# A nanobody against a GNAT family acetyltransferase

The binder covers a helix near the N-terminus of a GNAT family acetyltransferase from Pseudomonadota, along with neighboring loops and short stretches of strand. The surface mixes small hydrophobic patches with acidic side chains. All structures and outcomes here are model predictions, not experimental results.

Target sequence: MQTIVEIEASHVPEVVALWEEAGLAHPWNDSERDIRLALSHPTNVIFGAREDDGTLVGTIMTGFDGHRGWIYSLAVADSQRGKGTGKRLVQSAETWLAGQGAPVVRLLVQGSNAKAAGFYEACGYERGDFIAFGKKLDSGA

Starting nanobody (VHH): DVQLVESGGGLVQPGGSLRLSCAASESNYLRGVVAWYRQGPGEQRELVAVINRQDSTLYADSVKGRFTISRDNAKNMVYLLMSNLRPEDTAVYYCNRVGSGPWGQGTQVTVSS

Predicted complex (target, then binder):
């Protein structure tokens, strides 16, 4: 039996380790910084799935920017193949975002990642036709 | 079924050191992302140190600078060197791959004068 819980700052090393196991971490320091920054803002939350023995087996990072809901990352341990853990985490994020007043939730998937795209389509998400632009913010130093 | 054996625990005075060892019944089990966890009386198991496939490491704030996780792939062992031990480090210590069960019996570390 799995319990969905909210991740707190004391859990950060455990979440980073799970992201590495799931193939999401690039590099370690960037993941830790991103997680701690998200936890420091009330507009973001990270949910975790724990087994009865306390093992963290999945996380989802989500936020509401005042206009749209977002899923920023989803990590599920290989041990969870076929158990529906990813879908339960997505549903938890959707419930939280709906409670925040978000009218829609969006996410970005690497264009080459057909597995992730298929997963979200099976969850009822529609593939968009957008081009993402980014710029690294820098102090100019 | 993978079996995990933790060893090297014991009774130690505050400020002391211990080295814990972790072995698994499968020779490649500990080559992935591996962590040490601890569980105090009445507490949930918490991660204290992790080592990834490239041997990069991360530590819980409560142990940073005092604990060192390492791996010897030739011996199929993972270690936790604990230095400057404090009473709050008293716990049963476990190792495992991240996101996996089953669990070993653990090794008791007791820090007391």

Numbering is sequential along each chain and follows no antibody scheme. Each trial makes one replacement in the reference, the best design up to that point.

## The helix and the loop beyond it

Trial 1 changes valine 98 to proline in CDR3, which appears beneficial to predicted binding. Valine rests on target Ala17 and Leu18, while proline lies against Ala17 and Glu21. Binder Gln44 gains hydrogen bonds to the target backbone at Asp52 and Gly54, though binder Arg45 loses one at Asp53. The compact ring may stiffen CDR3 in a shape that suits the helix. This design becomes the reference.

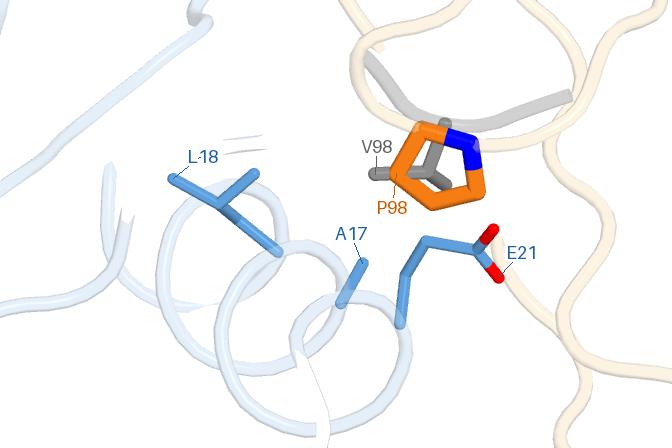
Valine 98 to proline near target Ala17, Leu18 and Glu21, with the old side chain gray, the new one orange and target residues blue. Dashes in these pictures mark polar contacts in a single prediction; the discussion ignores those that don't recur across predictions.

Trial 2, serine 56 to leucine in CDR2, looks like a wash in silico. Serine only grazes target Trp28, and leucine settles against it, but the added hydrophobic contact brings no evident gain. The reference stands.

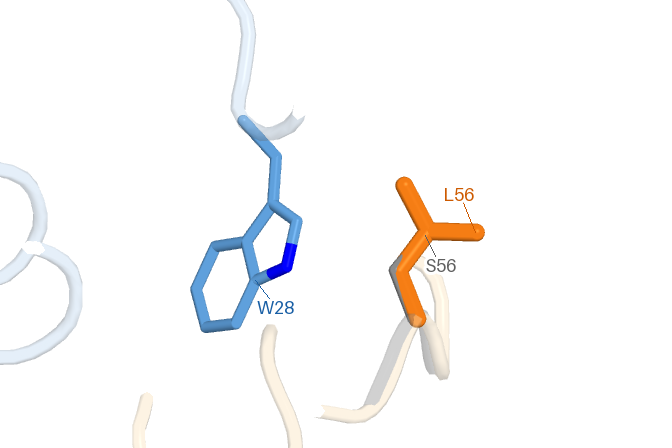
Serine 56 to leucine beside target Trp28.

In trial 3, the serine 56 to lysine variant is predicted to bind more tightly than the reference. Lysine makes no lasting target contact. Elsewhere, binder Val33 picks up target Glu21, and binder Gln44 loses its hydrogen bond to target Gly54. A positive charge may suit the acidic surface, but the contacts do not clearly explain the gain. Lys56 is carried forward.

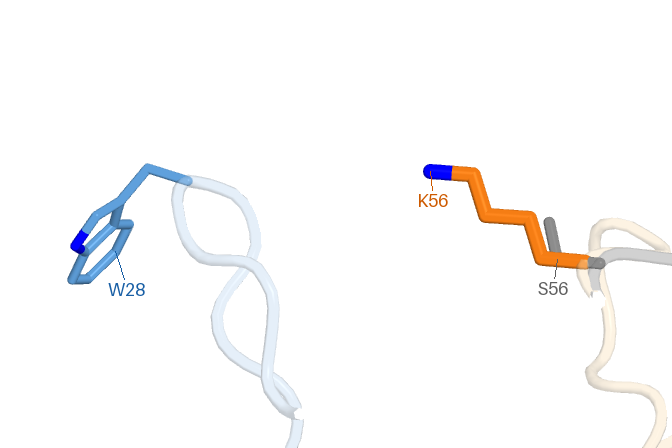
Serine 56 to lysine, shown with target Trp28.

## CDR3 against the helix and strands

Trial 4, glycine 99 to valine, probably brings a large loss in predicted affinity. The glycine backbone hydrogen-bonds to target Ser79. Valine gives up that bond and presses against target Glu21, Thr55, Val57 and Ala77, while binder Val33 and Gln44 lose contacts. The branched side chain seems to push the loop out of place, and it is not kept.

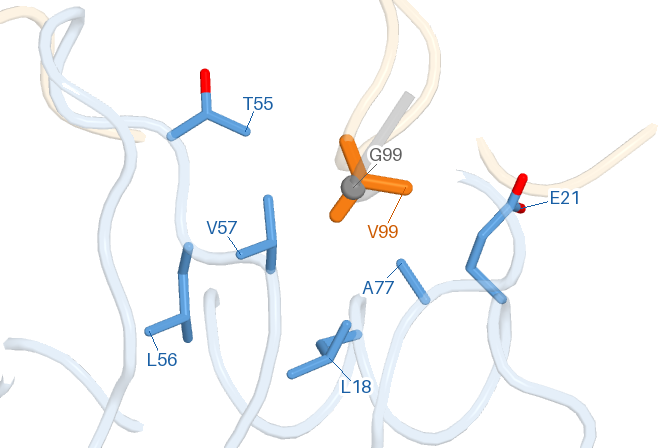
Glycine 99 to valine among target Leu18, Glu21, Thr55, Val57 and Ala77.

In trial 5, glycine 99 to methionine hinders modelled binding. Methionine reaches target Leu18, Glu21, Ala22 and Ala77, but the bond to Ser79 again disappears, and binder Val33, Arg97 and Trp103 lose packing. Its flexibility may explain why it costs less than valine. Glycine stays.

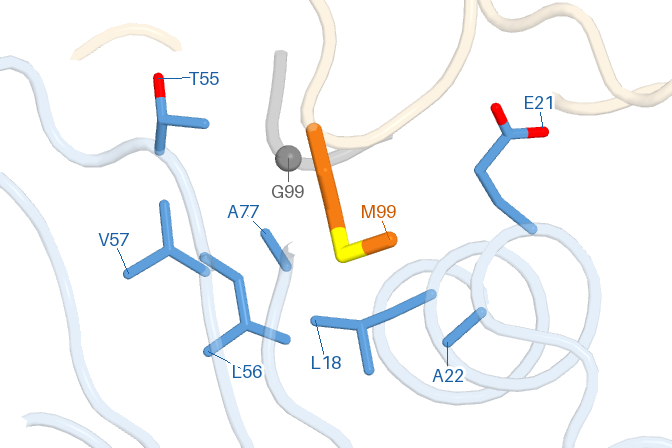
Glycine 99 to methionine among target Leu18, Glu21, Ala22 and Ala77.

According to the structural model, proline 98 to tyrosine in trial 6 sharply decreases binding. Tyrosine trades proline's contacts with target Ala17 and Glu21 for packing on Leu18 and a hydrogen bond to the Leu56 backbone. Binder Asn52 gains a bond to target Glu20, but framework Gln44 and Arg45 lose backbone bonds to the target's Asp52–Gly54 loop. The large ring may unseat the binder, and the reference is unchanged.

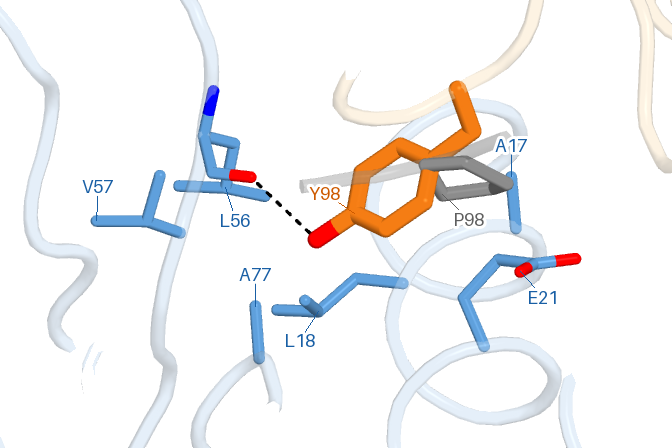
Proline 98 to tyrosine near target Ala17, Leu18, Glu21 and Leu56.

Trial 7, arginine 97 to glutamate, appears strongly detrimental to predicted binding. Arginine both lies against target Glu21 and forms a salt bridge with it. Glutamate still touches Glu21 but puts two negative charges together, a likely source of repulsion. Binder Val33 and Gln44 also lose contacts. Arg97 is retained.

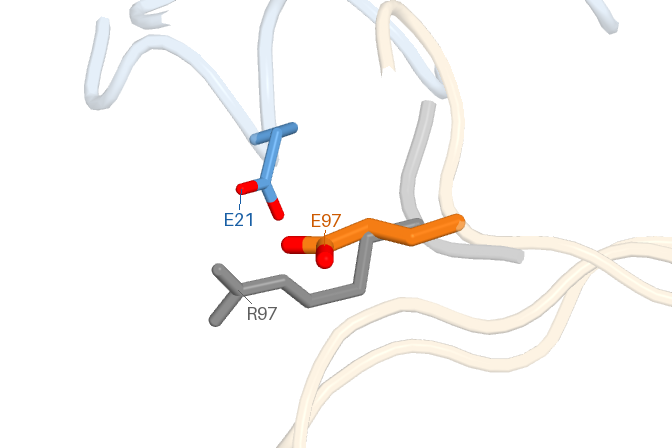
Arginine 97 to glutamate beside target Glu21.

Trial 8, proline 98 to phenylalanine, looks like a major downgrade in silico. The ring spreads over target Glu14, Ala17 and Leu18 but leaves Glu21, and the same framework bonds vanish as with tyrosine. The tyrosine hydroxyl is therefore unlikely to be the cause of that earlier loss. Proline stays.

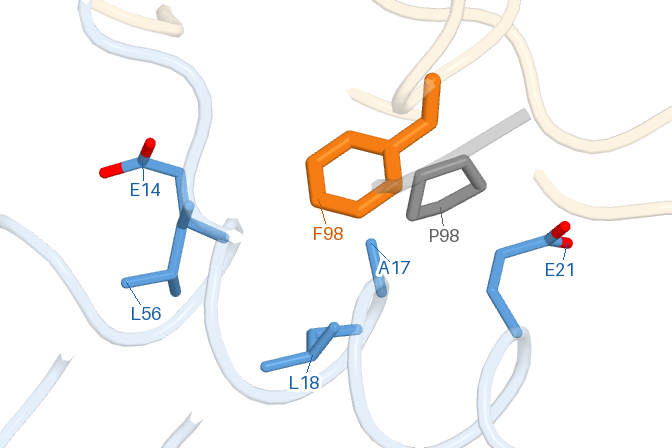
Proline 98 to phenylalanine near target Glu14, Ala17, Leu18 and Glu21.

## CDR2 along the helix

In trial 9, the asparagine 52 to leucine variant is expected to bind more tightly than the reference. Asparagine hardly reaches target Glu20, whereas leucine fits against Val16 and Glu20, plausibly covering valine and the nonpolar stem of glutamate. Binder Lys56 now forms salt bridges with target Asp30 and Glu32. Binder Gln44 gains contact with target Asp53 as Arg45 loses its salt bridge there, and binder Trp103 leaves target Thr55. This design is the new reference.

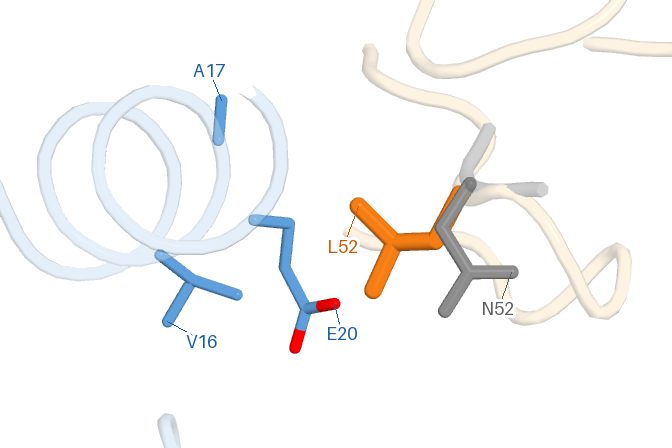
Asparagine 52 to leucine near target Val16, Ala17 and Glu20.

Trial 10, tyrosine 59 to serine, probably makes no real difference to predicted affinity. Both residues only brush target Pro13, so side-chain size seems to matter little here. The reference keeps tyrosine.

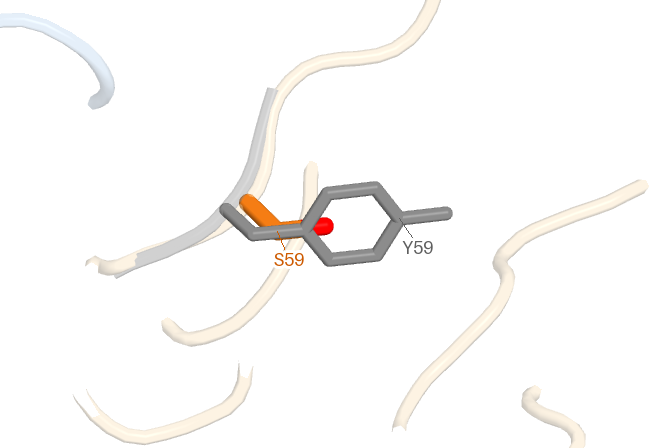
Tyrosine 59 to serine, with no target residue near enough to draw.

## Around target Ala17 and Glu21

In trial 11, proline 98 to phenylalanine, now alongside Leu52, greatly hinders modelled binding. The ring again covers target Glu14, Ala17 and Leu18 and misses Glu21. Binder Gln44 loses its hold on the Asp52–Gly54 loop, and a new hydrogen bond from binder Trp103 to target Asp53 does not appear to compensate. The replacement is dropped.

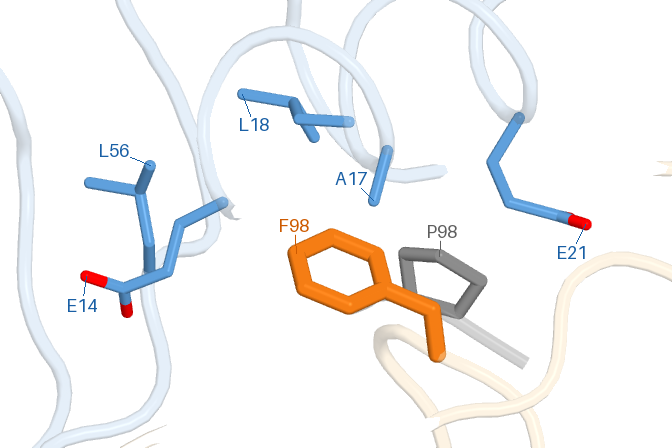
Proline 98 to phenylalanine in the Leu52 design, near target Glu14, Ala17, Leu18 and Glu21.

According to the model, proline 98 to histidine in trial 12 markedly decreases binding. Histidine sits on target Ala17 and Leu18. Binder Arg97 loses its packing on target Glu21, while binder Arg45 regains its salt bridge to target Asp53. Gln44 keeps its contacts this time, so their loss cannot explain every aromatic result. What all three rings share is greater bulk, no proline constraint and no contact with Glu21. Proline remains.

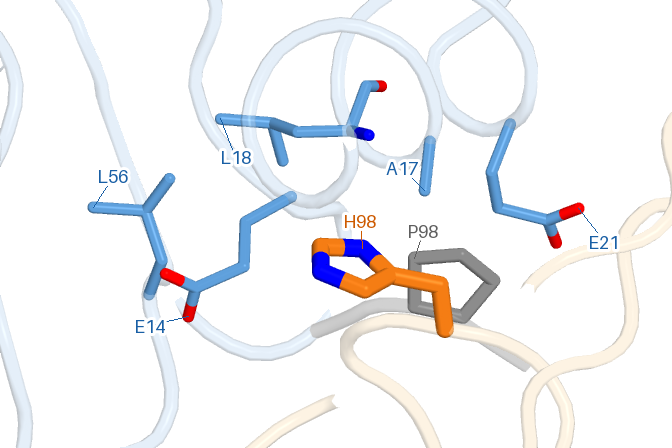
Proline 98 to histidine near target Ala17, Leu18 and Glu21.

Trial 13, valine 33 to threonine in CDR1, appears detrimental to predicted binding. Valine touches target Ala17, Glu20 and Glu21. Threonine keeps only the first two, and binder Arg53 loses its salt bridge to Glu21. The two side chains are similar in shape, which suggests that a methyl suits this spot better than a hydroxyl. Valine is kept.

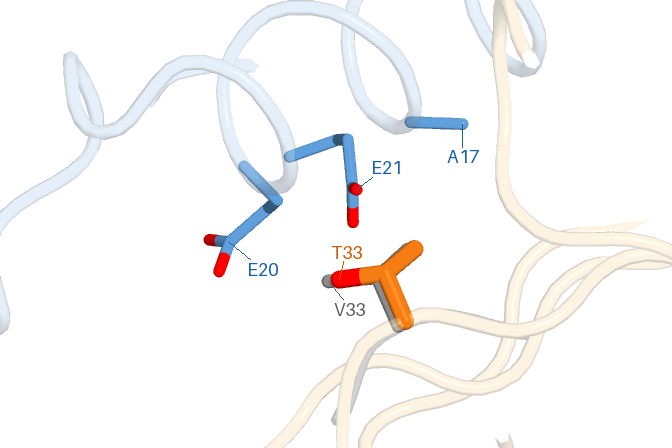
Valine 33 to threonine against target Ala17, Glu20 and Glu21.

Trial 14, arginine 97 to glutamine, looks like a severe downgrade in silico. Glutamine forms no salt bridge and scarcely meets target Glu21, although binder Arg45 pairs with target Asp53. Since a neutral residue also fares badly, the loss with glutamate is probably more than repulsion: arginine's charge and reach seem valuable in themselves. The reference stands.

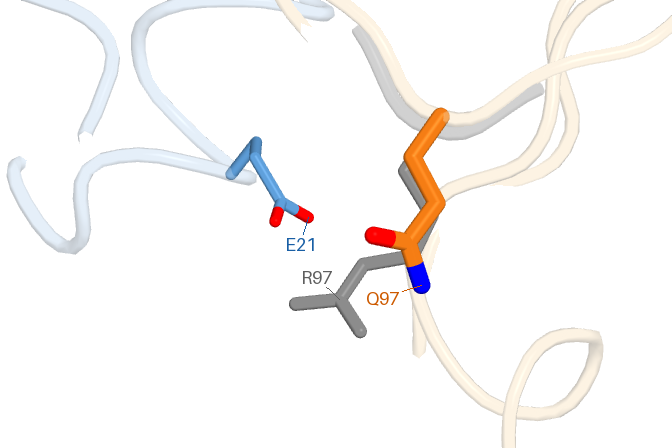
Arginine 97 to glutamine beside target Glu21.

## The helix ends and their acidic neighbors

In trial 15, the leucine 58 to alanine variant is predicted to bind less tightly than the reference. Leucine in CDR2 covers target Pro13 and Val16, while alanine just skims Pro13, presumably leaving this hydrophobic patch exposed. Salt bridges from binder Arg53 to target Glu21 and from binder Lys56 to target Glu32 also go, though Arg45 gains one to target Asp53. Leucine stays.

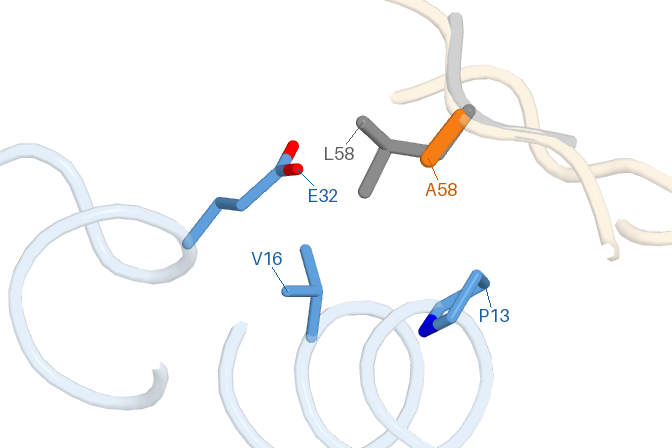
Leucine 58 to alanine near target Pro13, Val16 and Glu32.

Trial 16, serine 100 to arginine in CDR3, probably leaves predicted affinity much as it is. Arginine turns a glancing contact with target Glu21 into a salt bridge, and binder Arg45 pairs with target Asp53. Glu21 already has binder Arg53 and Arg97 as partners, so another may add little. The replacement is not adopted.

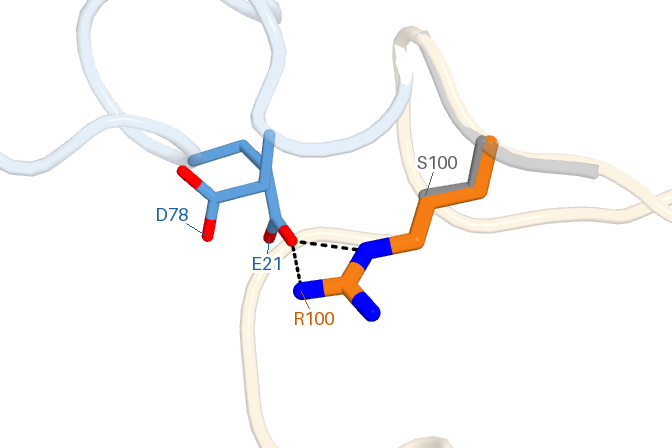
Serine 100 to arginine near target Glu21 and Asp78.

In trial 17, returning lysine 56 to serine is neutral for modelled binding. The salt bridges to target Asp30 and Glu32 disappear at no clear cost, perhaps because water competes well for these charges. The earlier benefit of lysine is thus not evident once Leu52 is present, although the reference keeps it.

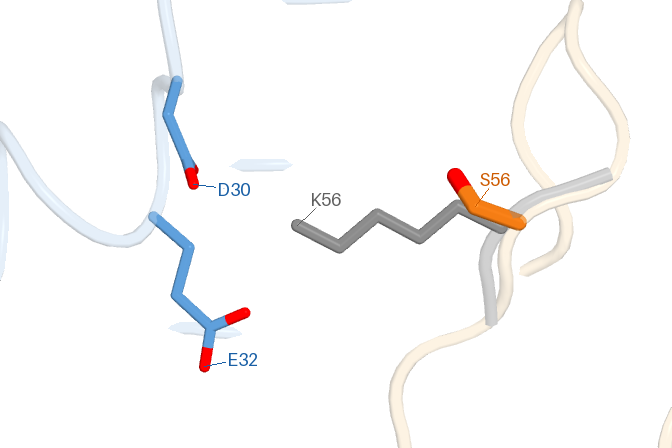
Lysine 56 to serine near target Asp30 and Glu32.

According to the model, leucine 58 to arginine in trial 18 decreases binding. Arginine holds on to target Pro13 but leaves Val16, and it takes over the salt bridges to Asp30 and Glu32 from binder Lys56. Binder Arg53 also loses its salt bridge to target Glu21. As with alanine, uncovering Val16 is a plausible cause, and leucine is retained.

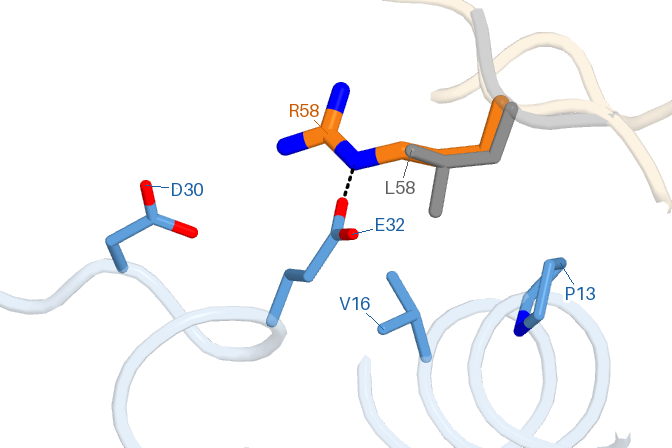
Leucine 58 to arginine among target Pro13, Val16, Asp30 and Glu32.

## The whole interface

The best design is the reference from trial 9, combining valine 98 to proline, serine 56 to lysine and asparagine 52 to leucine. It is predicted to bind far better than the starting nanobody, and its interface is modelled with confidence.

Final sequence: DVQLVESGGGLVQPGGSLRLSCAASESNYLRGVVAWYRQGPGEQRELVAVILRQDKTLYADSVKGRFTISRDNAKNMVYLLMSNLRPEDTAVYYCNRPGSGPWGQGTQVTVSS

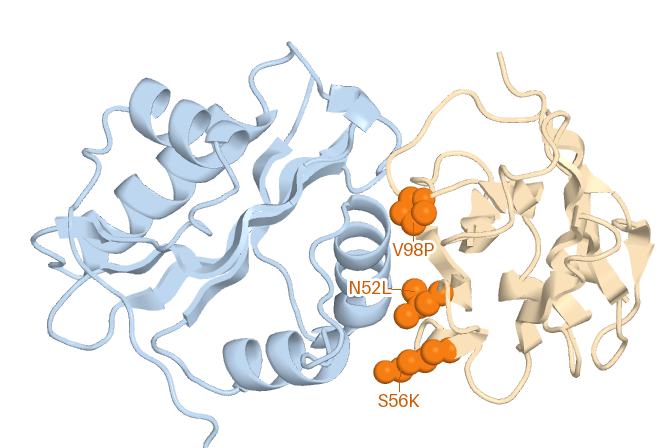
The final complex, with the target pale blue, the binder pale orange and side chains that differ from the start as orange spheres.

The predictions favor close, nonpolar coverage of the target helix from Pro13 to Glu21. On the binder, that means leucine at 58 over Pro13 and Val16, leucine at 52 over Val16 and Glu20, and valine at 33 with proline at 98 over Ala17 and Glu21. The charge that seems to matter most is binder Arg97, paired with target Glu21. Binder Gly99 preserves the backbone bond to target Ser79. Binder Arg53 on target Glu21, and framework Gln44 and Arg45 on the Asp52–Gly54 loop, complete the interface, though no trial replaces them.

The predictions argue against aromatic rings at binder position 98, bulk at 99, loss of the positive charge at 97, and polar or shortened substitutes for the hydrophobic residues at 33 and 58. Positions 56, 59 and 100 look more tolerant, and in the final design salt bridges at 56 or 100 make little computed difference.